The target is the phosphocarrier protein HPr from Desulfovibrionales.

Target sequence: MDTQTNVSETQRQYLTRRVCVVNELGLHARPAARLAQEAQKFSSRILLKAGAQEVDAKSILDILTLAARNGCGLEIMASGEDAAQAVEHLARLFRTKFQEG

Starting nanobody, numbered sequentially along its chain: QVQLVESGGGMVQPGGSLRLSCAASGFTSDDFYDSWVRRAPGKGPEWVSTIHSIDGDTSYADSVKGRFTISRDNAKNTLYLQMNSLKPEDTALYYCARTVLYKGGPGRIHWGQGTQVTVSS

Predicted structure:
């Protein structure tokens, strides 16, 4: 999709992946910080989507605004040169509970 | 209407200590995260620590673990950061931030204006 019309803010092609928050305390400050720090290692633009809310996956405080609890479904959305690697790496963090056990 | 006011910054030698305070007023929600975020010269914001208002759980950036302690006085609606064993790399403008959680809607971030911490010989 390459149109430049009224969808310019959505014209980017995002690779997406559904993930689930399985941490008992949810996506609180420690996993939010880990997520942002790992996301910052990629050049892609990376968003997290919960329902209608989208936040910058590279911003800890933006992630905290999601208030994502245990059981919450999210979408990882990445666009850029390393988007596939970013999506896979970040999805693995969710599956491994951000190494919180 | 809502307000966050930081204080307690200053100049200190390496190895010294400071205690930052953040007084909150005008907030009506009791469900929030209070955070400290710092901005060193020429750098973007760096998260330091967060505490949850209800369960009191805390978390810290690796760079400050063991040296900094976040706490709250709920009666005074005041957030603290005890900073020990300070290093030159801790030099920054320190902001408190409150992420207020709402039922059925996105959280909202409120910021203070910051207090300067300078660690130098």
């Amino acid at each position: 999709m390459d149109t430049q019309t009224n969808v310019s803010e959505t014209q980017r092609q995002y690779l997406t992946r559904r993930v689930c928050v399985v941490n008992e305390l949810g996506l609180h400050a420690r996993p939010a910080a880990r997520l942002a720090q790992e996301a910052q290692k990629f050049s892609s633009r990376i968003l997290l989507k919960a329902g209608a809310q989208e936040v910058d996956a590279k911003s800890i405080l933006d992630i905290l605004t999601l208030a994502a609890r245990n059981g919450c479904g999210l979408e990882i959305m990445a666009s850029g040169e390393d988007a596939a690697q970013a999506v896979e790496h970040l999805a693995r963090l969710f599956r491994t509970k951000f190494q919180e056990g | 209407q809502v307000q966050l006011v930081e204080s307690g910054g200053g100049m200190v030698q390496p190895g010294g200590s400071l205690r930052l305070s953040c007084a909150a007023s005008g907030f009506t929600s009791d469900d929030f995260y209070d955070s400290w975020v710092r901005r060193a010269p020429g750098k973007g914001p760096e998260w330091v620590s967060t505490i949850h208002s209800i369960d009191g759980d805390t978390s810290y950036a690796d760079s400050v673990k063991g040296r900094f302690t976040i706490s709250r006085d709920n009666a005074k609606n005041t957030l603290y950061l005890q900073m020990n064993s300070l290093k030159p790399e801790d030099t920054a403008l320190y902001y408190c931030a409150r992420t207020v959680l709402y039922k059925g809607g996105p959280g909202r971030i409120h910021w203070g204006q910051g207090t300067q911490v300078t660690v130098s010989s």

All structures and binding effects described here are computed predictions, not measurements.

## Trial 1: Y33V

The Y33V variant is predicted to bind the target far worse than the starting design. Y33, in the binder's CDR1 loop, rests against target L64, and with valine there the complex cannot be modelled reliably. Valine is hydrophobic but short, so it probably cannot cover the surface that the aromatic ring reaches. The starting design remains the incumbent, the best design so far.

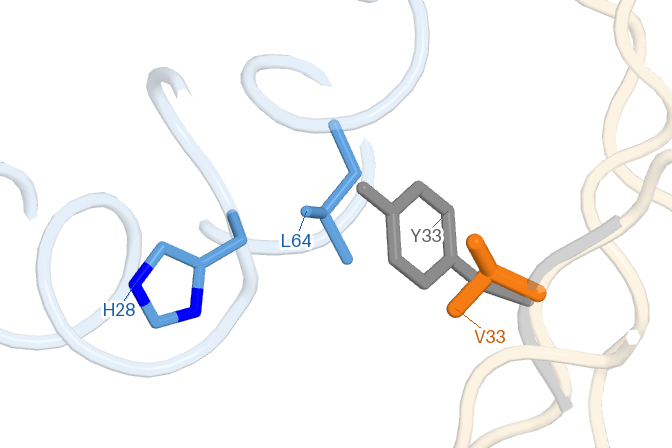
Y33V laid onto the earlier design's pose, with the old side chain in gray, the new one in orange, and target H28 and L64 in blue. Throughout, dashed lines are the polar contacts of just the one model drawn; only those that persist from model to model count as bonds in the text.

## Trial 2: S59K and I109R

Once S59K and I109R are in place, the binder is expected to hold the target much more loosely. In the incumbent, S59 of CDR2 lies against target A29 and R30, while I109 of CDR3 meets target L61 and T65. The variant has no dependable binding geometry. Lysine may be repelled by R30, and arginine may bury a charge against L61, but the effects cannot be separated. Neither change is kept.

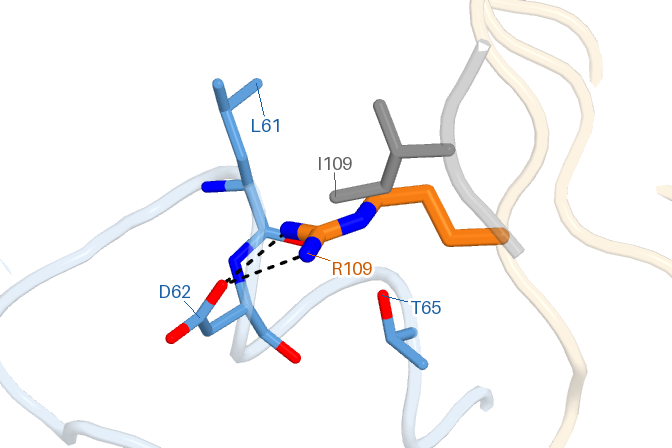
I109R with target L61, D62 and T65.

## Trial 3: G107Y

G107Y is classed as strongly affinity-reducing in the prediction. The backbone of G107, in CDR3, forms a hydrogen bond with the backbone of target T65, whereas the variant's placement is uncertain. Glycine allows conformations that other residues find costly, and this bond may depend on one. The incumbent stands.

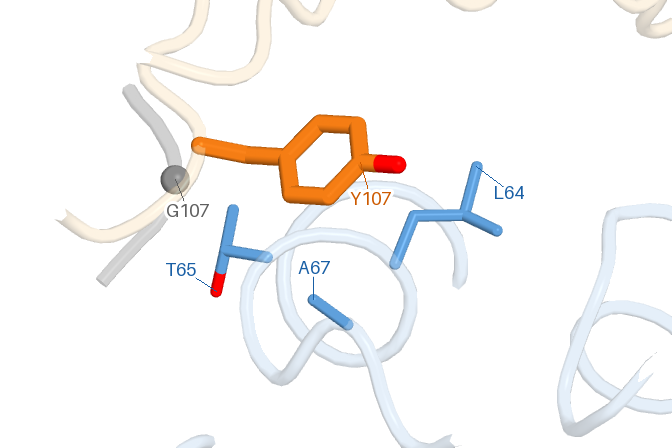
G107Y with target L64, T65 and A67.

## Trial 4: G107L

For the G107L variant, computed binding is far worse. No trustworthy arrangement emerges to show whether the backbone bond to target T65 survives. Since an aliphatic side chain fares as poorly as an aromatic one, the likely problem is added bulk or lost flexibility. Glycine stays.

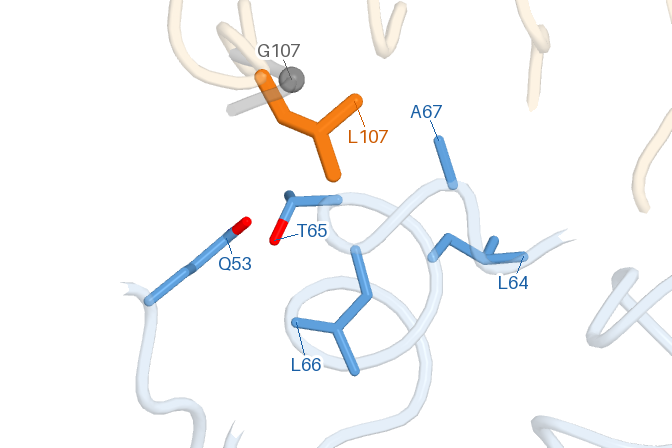
G107L laid onto the earlier design's pose, with target Q53 and L64 through A67.

## Trial 5: T99Q

With T99Q introduced, the binder is predicted to grip the target much more loosely. T99 in CDR3 sits against target L64 and T65, and the glutamine variant cannot be placed with confidence. A longer, more polar side chain plausibly fits poorly beside the leucine. The change is discarded.

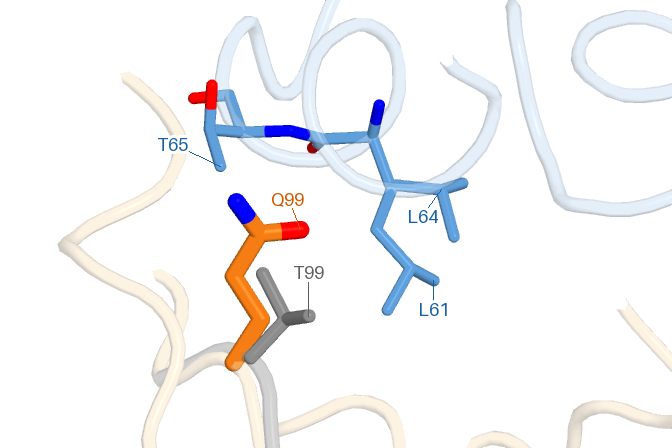
T99Q laid onto the earlier design's pose, with target L61, L64 and T65.

## Trial 6: D57E

The prediction marks D57E as strongly affinity-enhancing. D57 in CDR2 makes no lasting contact with the target. E57 hydrogen-bonds to target H28 and to the backbone of A29 and R30, and also lies snugly against these residues.

The charge is unchanged, so reach is the likely explanation: an extra methylene group appears to bring the carboxylate within range of hydrogen-bond donors. This variant becomes the incumbent.

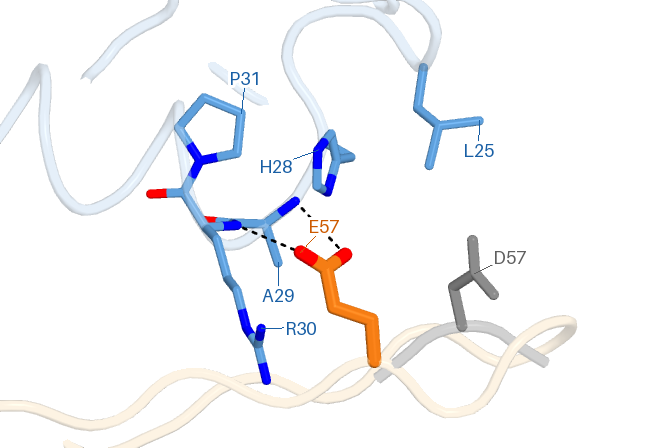
D57E with target H28, A29, R30 and their neighbours.

## Trial 7: S59W

The S59W variant is expected to bind far worse than the new incumbent. The small serine contacts target A29 and R30, the same stretch that binder E57 now engages. With tryptophan, no convincing complex forms in the model, perhaps because the large ring crowds this site. S59 is retained.

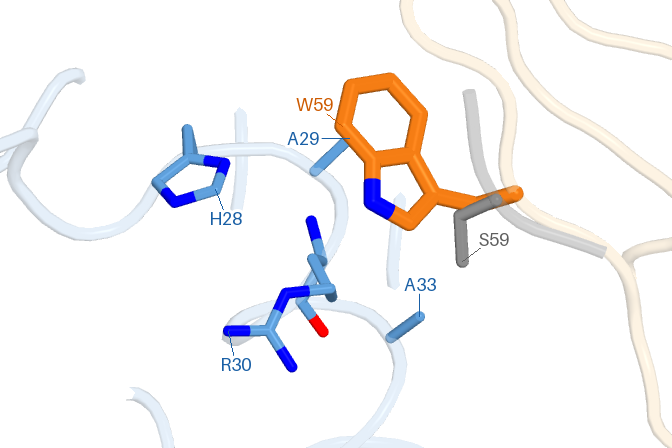
S59W with target H28, A29, R30 and A33.

## Trial 8: T50F and P106S

Once T50F and P106S are made, modelled binding is much looser. In the incumbent, T50 of CDR2 only grazes target A29 and L64, and P106 of CDR3 leans on target Q53. The variant's contacts cannot be established. Phenylalanine may overfill a small space, while serine gives up proline's restraint on the loop. Either could be responsible, and both are dropped.

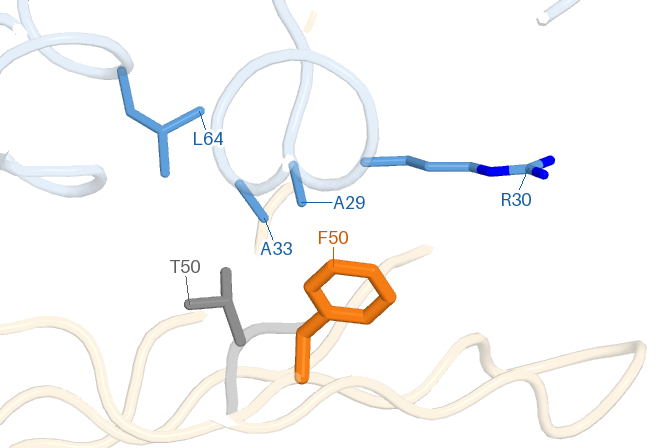
T50F with target A29, R30, A33 and L64.

## Trial 9: Y33N

Y33N is computed to be affinity-reducing. In this incumbent, Y33 touches target H28, A29 and L64. Asparagine keeps the L64 contact and hydrogen-bonds to the backbone of A29, but binder E57 loses its hydrogen bonds to H28 and A29, along with its packing against A29.

Binder H52, D55 and L101 gain contacts with target H28, L25 and A67, respectively. These apparently do not repay the loss of the ring and the disturbance to E57, so a new hydrogen bond must be weighed against what it displaces. Y33 stays.

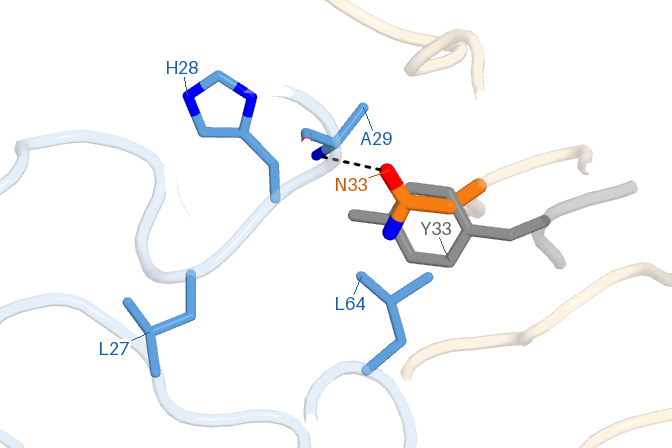
Y33N with target L27, H28, A29 and L64.

## Trial 10: T99V

With T99V in place, the binder is predicted to hold the target more tightly. Valine preserves threonine's contacts with target L64 and T65 and adds L61, although binder V37 loses touch with that leucine.

The two side chains have nearly the same branched shape, but valine has a methyl group in place of the hydroxyl. Together with T99Q, this suggests that the leucine-rich patch on the target helix prefers a compact, nonpolar partner. T99V joins D57E in the incumbent.

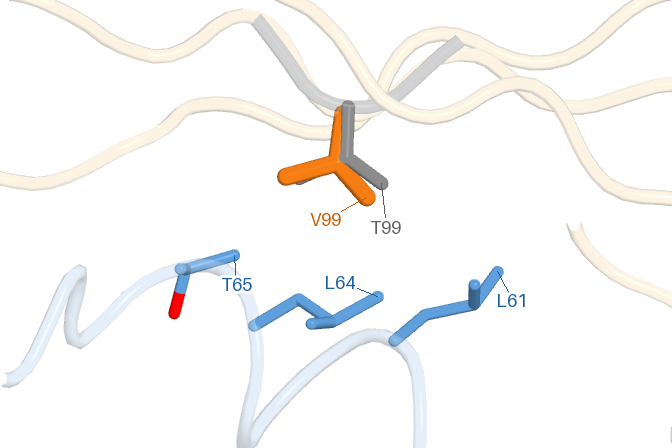
T99V with target L61, L64 and T65.

## Trial 11: I109W

I109W rates as strongly affinity-reducing in the model. I109 fits against target L61 and T65, while the tryptophan variant finds no well-defined position on the target. Hydrophobicity alone seems insufficient, as a broad, rigid ring may not fit where isoleucine does. The incumbent is unchanged.

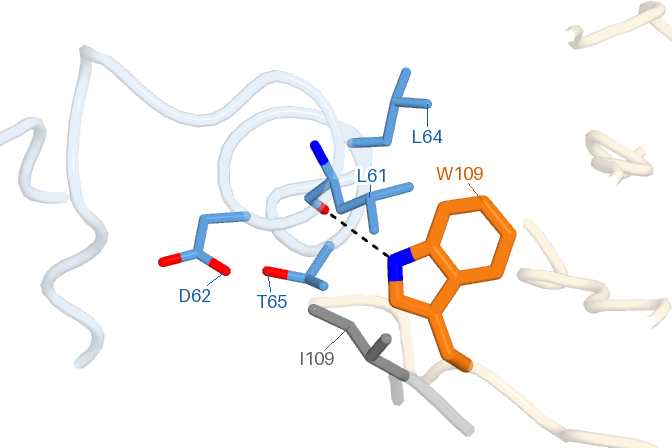
I109W with target L61, D62, L64 and T65.

## Trial 12: T50V and K103P

The variant carrying T50V and K103P is predicted to bind better. In the incumbent, T50 rests on target A29, whereas V50 makes only glancing contact with A29, I60 and L64. Binder position 103, in CDR3, has no persistent target contact before or after. Elsewhere, S35 of CDR1 now meets target L61.

These contacts do not clearly explain the gain. Valine may suit the nonpolar surroundings and proline may stiffen the loop, but neither can be credited alone. Both pass into the incumbent.

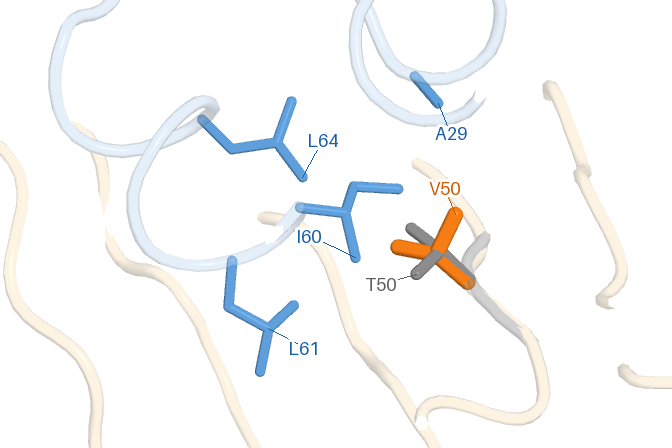
T50V with target A29, I60, L61 and L64.

## Trial 13: S35R and E57R

After S35R and E57R, the binder is expected to attach far more loosely. In the incumbent, S35 touches target L61, and E57 hydrogen-bonds to target H28 and the backbone of A29 and R30. The variant yields no reliable complex. Arginine at 57 cannot accept hydrogen bonds as a carboxylate does, and at 35 it brings bulk and charge toward a leucine. Either may contribute, and neither is carried forward.

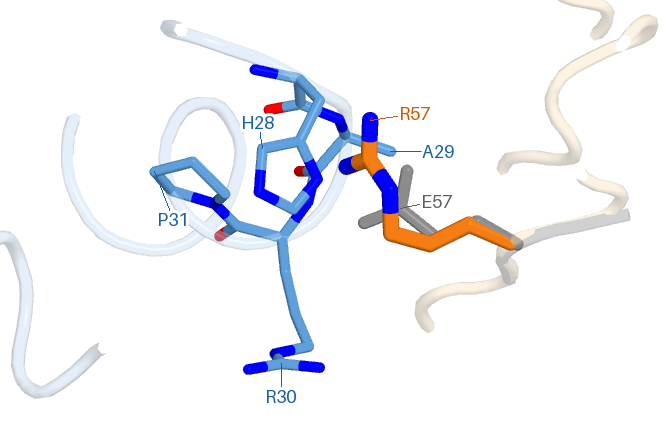
E57R laid onto the earlier design's pose, with target H28, A29, R30 and P31.

## Trial 14: G107Y

On the present incumbent, G107Y is predicted to be affinity-reducing. Tyrosine lies against target T65 and A67, but glycine's backbone hydrogen bond to T65 is gone. The penalty is milder than in trial 3, possibly because the changes accepted since then help hold the binder in place. Still, the new packing seems a poor exchange for the bond, and G107 remains.

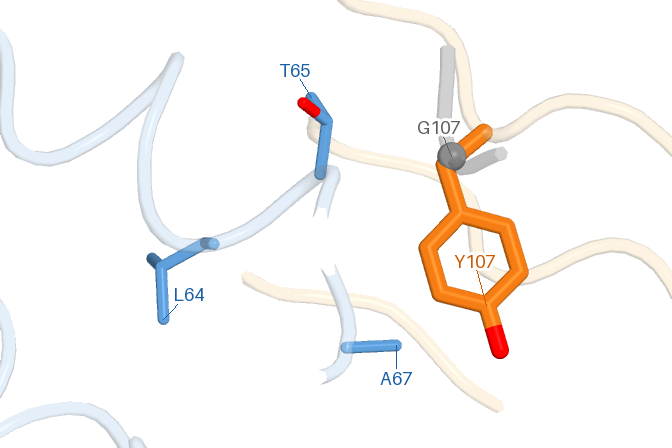
G107Y with target L64, T65 and A67.

## Trial 15: R108K

The R108K variant binds about as well as the incumbent in the prediction. Both arginine and lysine at this CDR3 position merely brush target T65. A swap that preserves positive charge at the edge of the interface presumably has little to disturb. The incumbent keeps R108.

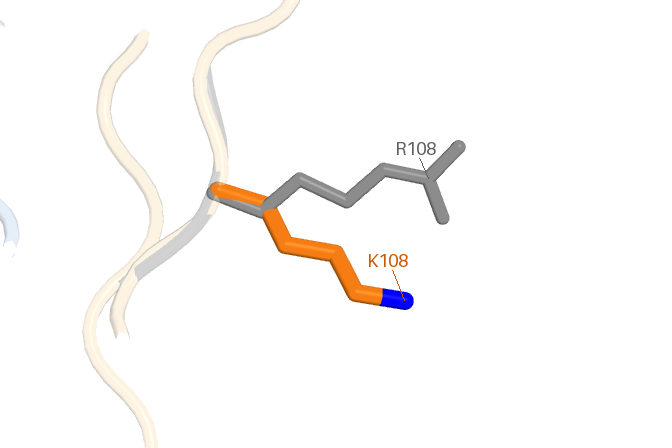
R108K, with no target residue close enough to be drawn.

## Trial 16: V50T and E57Q

Once V50T and E57Q are introduced, computed binding is much looser. The restored T50 settles against target A29. Q57 keeps a hydrogen bond to target H28 but loses glutamate's packing and its bonds to the backbone of A29 and R30. Binder Y33 gains contact with target H28, and binder S59 with A29 and R30, while binder S35 parts from target L61.

A neutral amide is plausibly a weaker partner for backbone NH groups than a carboxylate, although the change at position 50 may share the blame. Both are rejected.

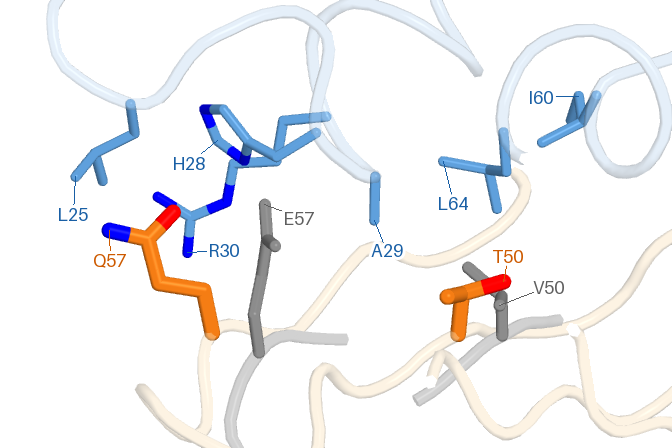
E57Q and V50T with target L25, H28, A29, R30, I60 and L64.

## What the target asks of a binder

The best design overall carries T50V, D57E, T99V and K103P. Its interface is modelled with confidence, and it is predicted to bind far better than the start.

Final sequence: QVQLVESGGGMVQPGGSLRLSCAASGFTSDDFYDSWVRRAPGKGPEWVSVIHSIDGETSYADSVKGRFTISRDNAKNTLYLQMNSLKPEDTALYYCARVVLYPGGPGRIHWGQGTQVTVSS

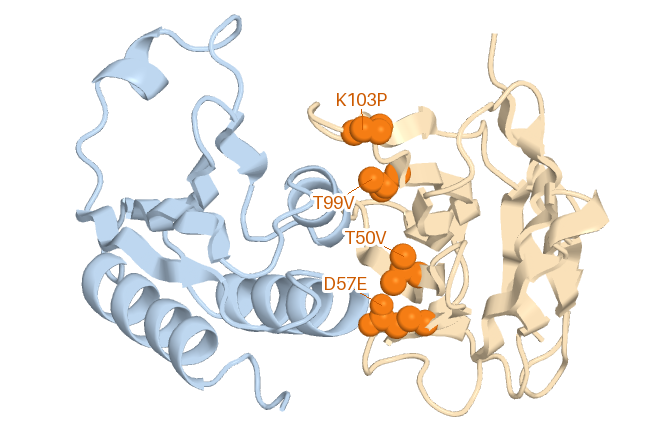
The whole final complex, with the target in pale blue, the binder in pale orange, and side chains that differ from the start as orange spheres.

The predictions favor a polar anchor beside a closely fitted hydrophobic surface. The anchor is glutamate at binder position 57, which appears to have the reach and charge to engage target H28 and the backbone of A29 and R30.

Against target L61, L64 and T65, the predictions favor branched, nonpolar side chains of moderate size, namely binder V99 and I109. Aromatic residues complete the surface: binder Y33 covers target A29 and L64, while the framework's W47 meets A33 and I60 and its W111 meets L61, although neither tryptophan is varied here. The binder's small S35 also touches L61, and glycine at 107 supports the backbone bond to T65. V50 and P103 are favored as a pair, and position 108 accepts arginine or lysine.

The predictions disfavor shrinking Y33, placing bulky side chains at 59 or 107, glutamine at 99 and tryptophan at 109. Positive charge at 35, 57, 59 or 109, glutamine at 57, phenylalanine at 50 and serine at 106 also look unfavorable, though that evidence comes only from paired changes.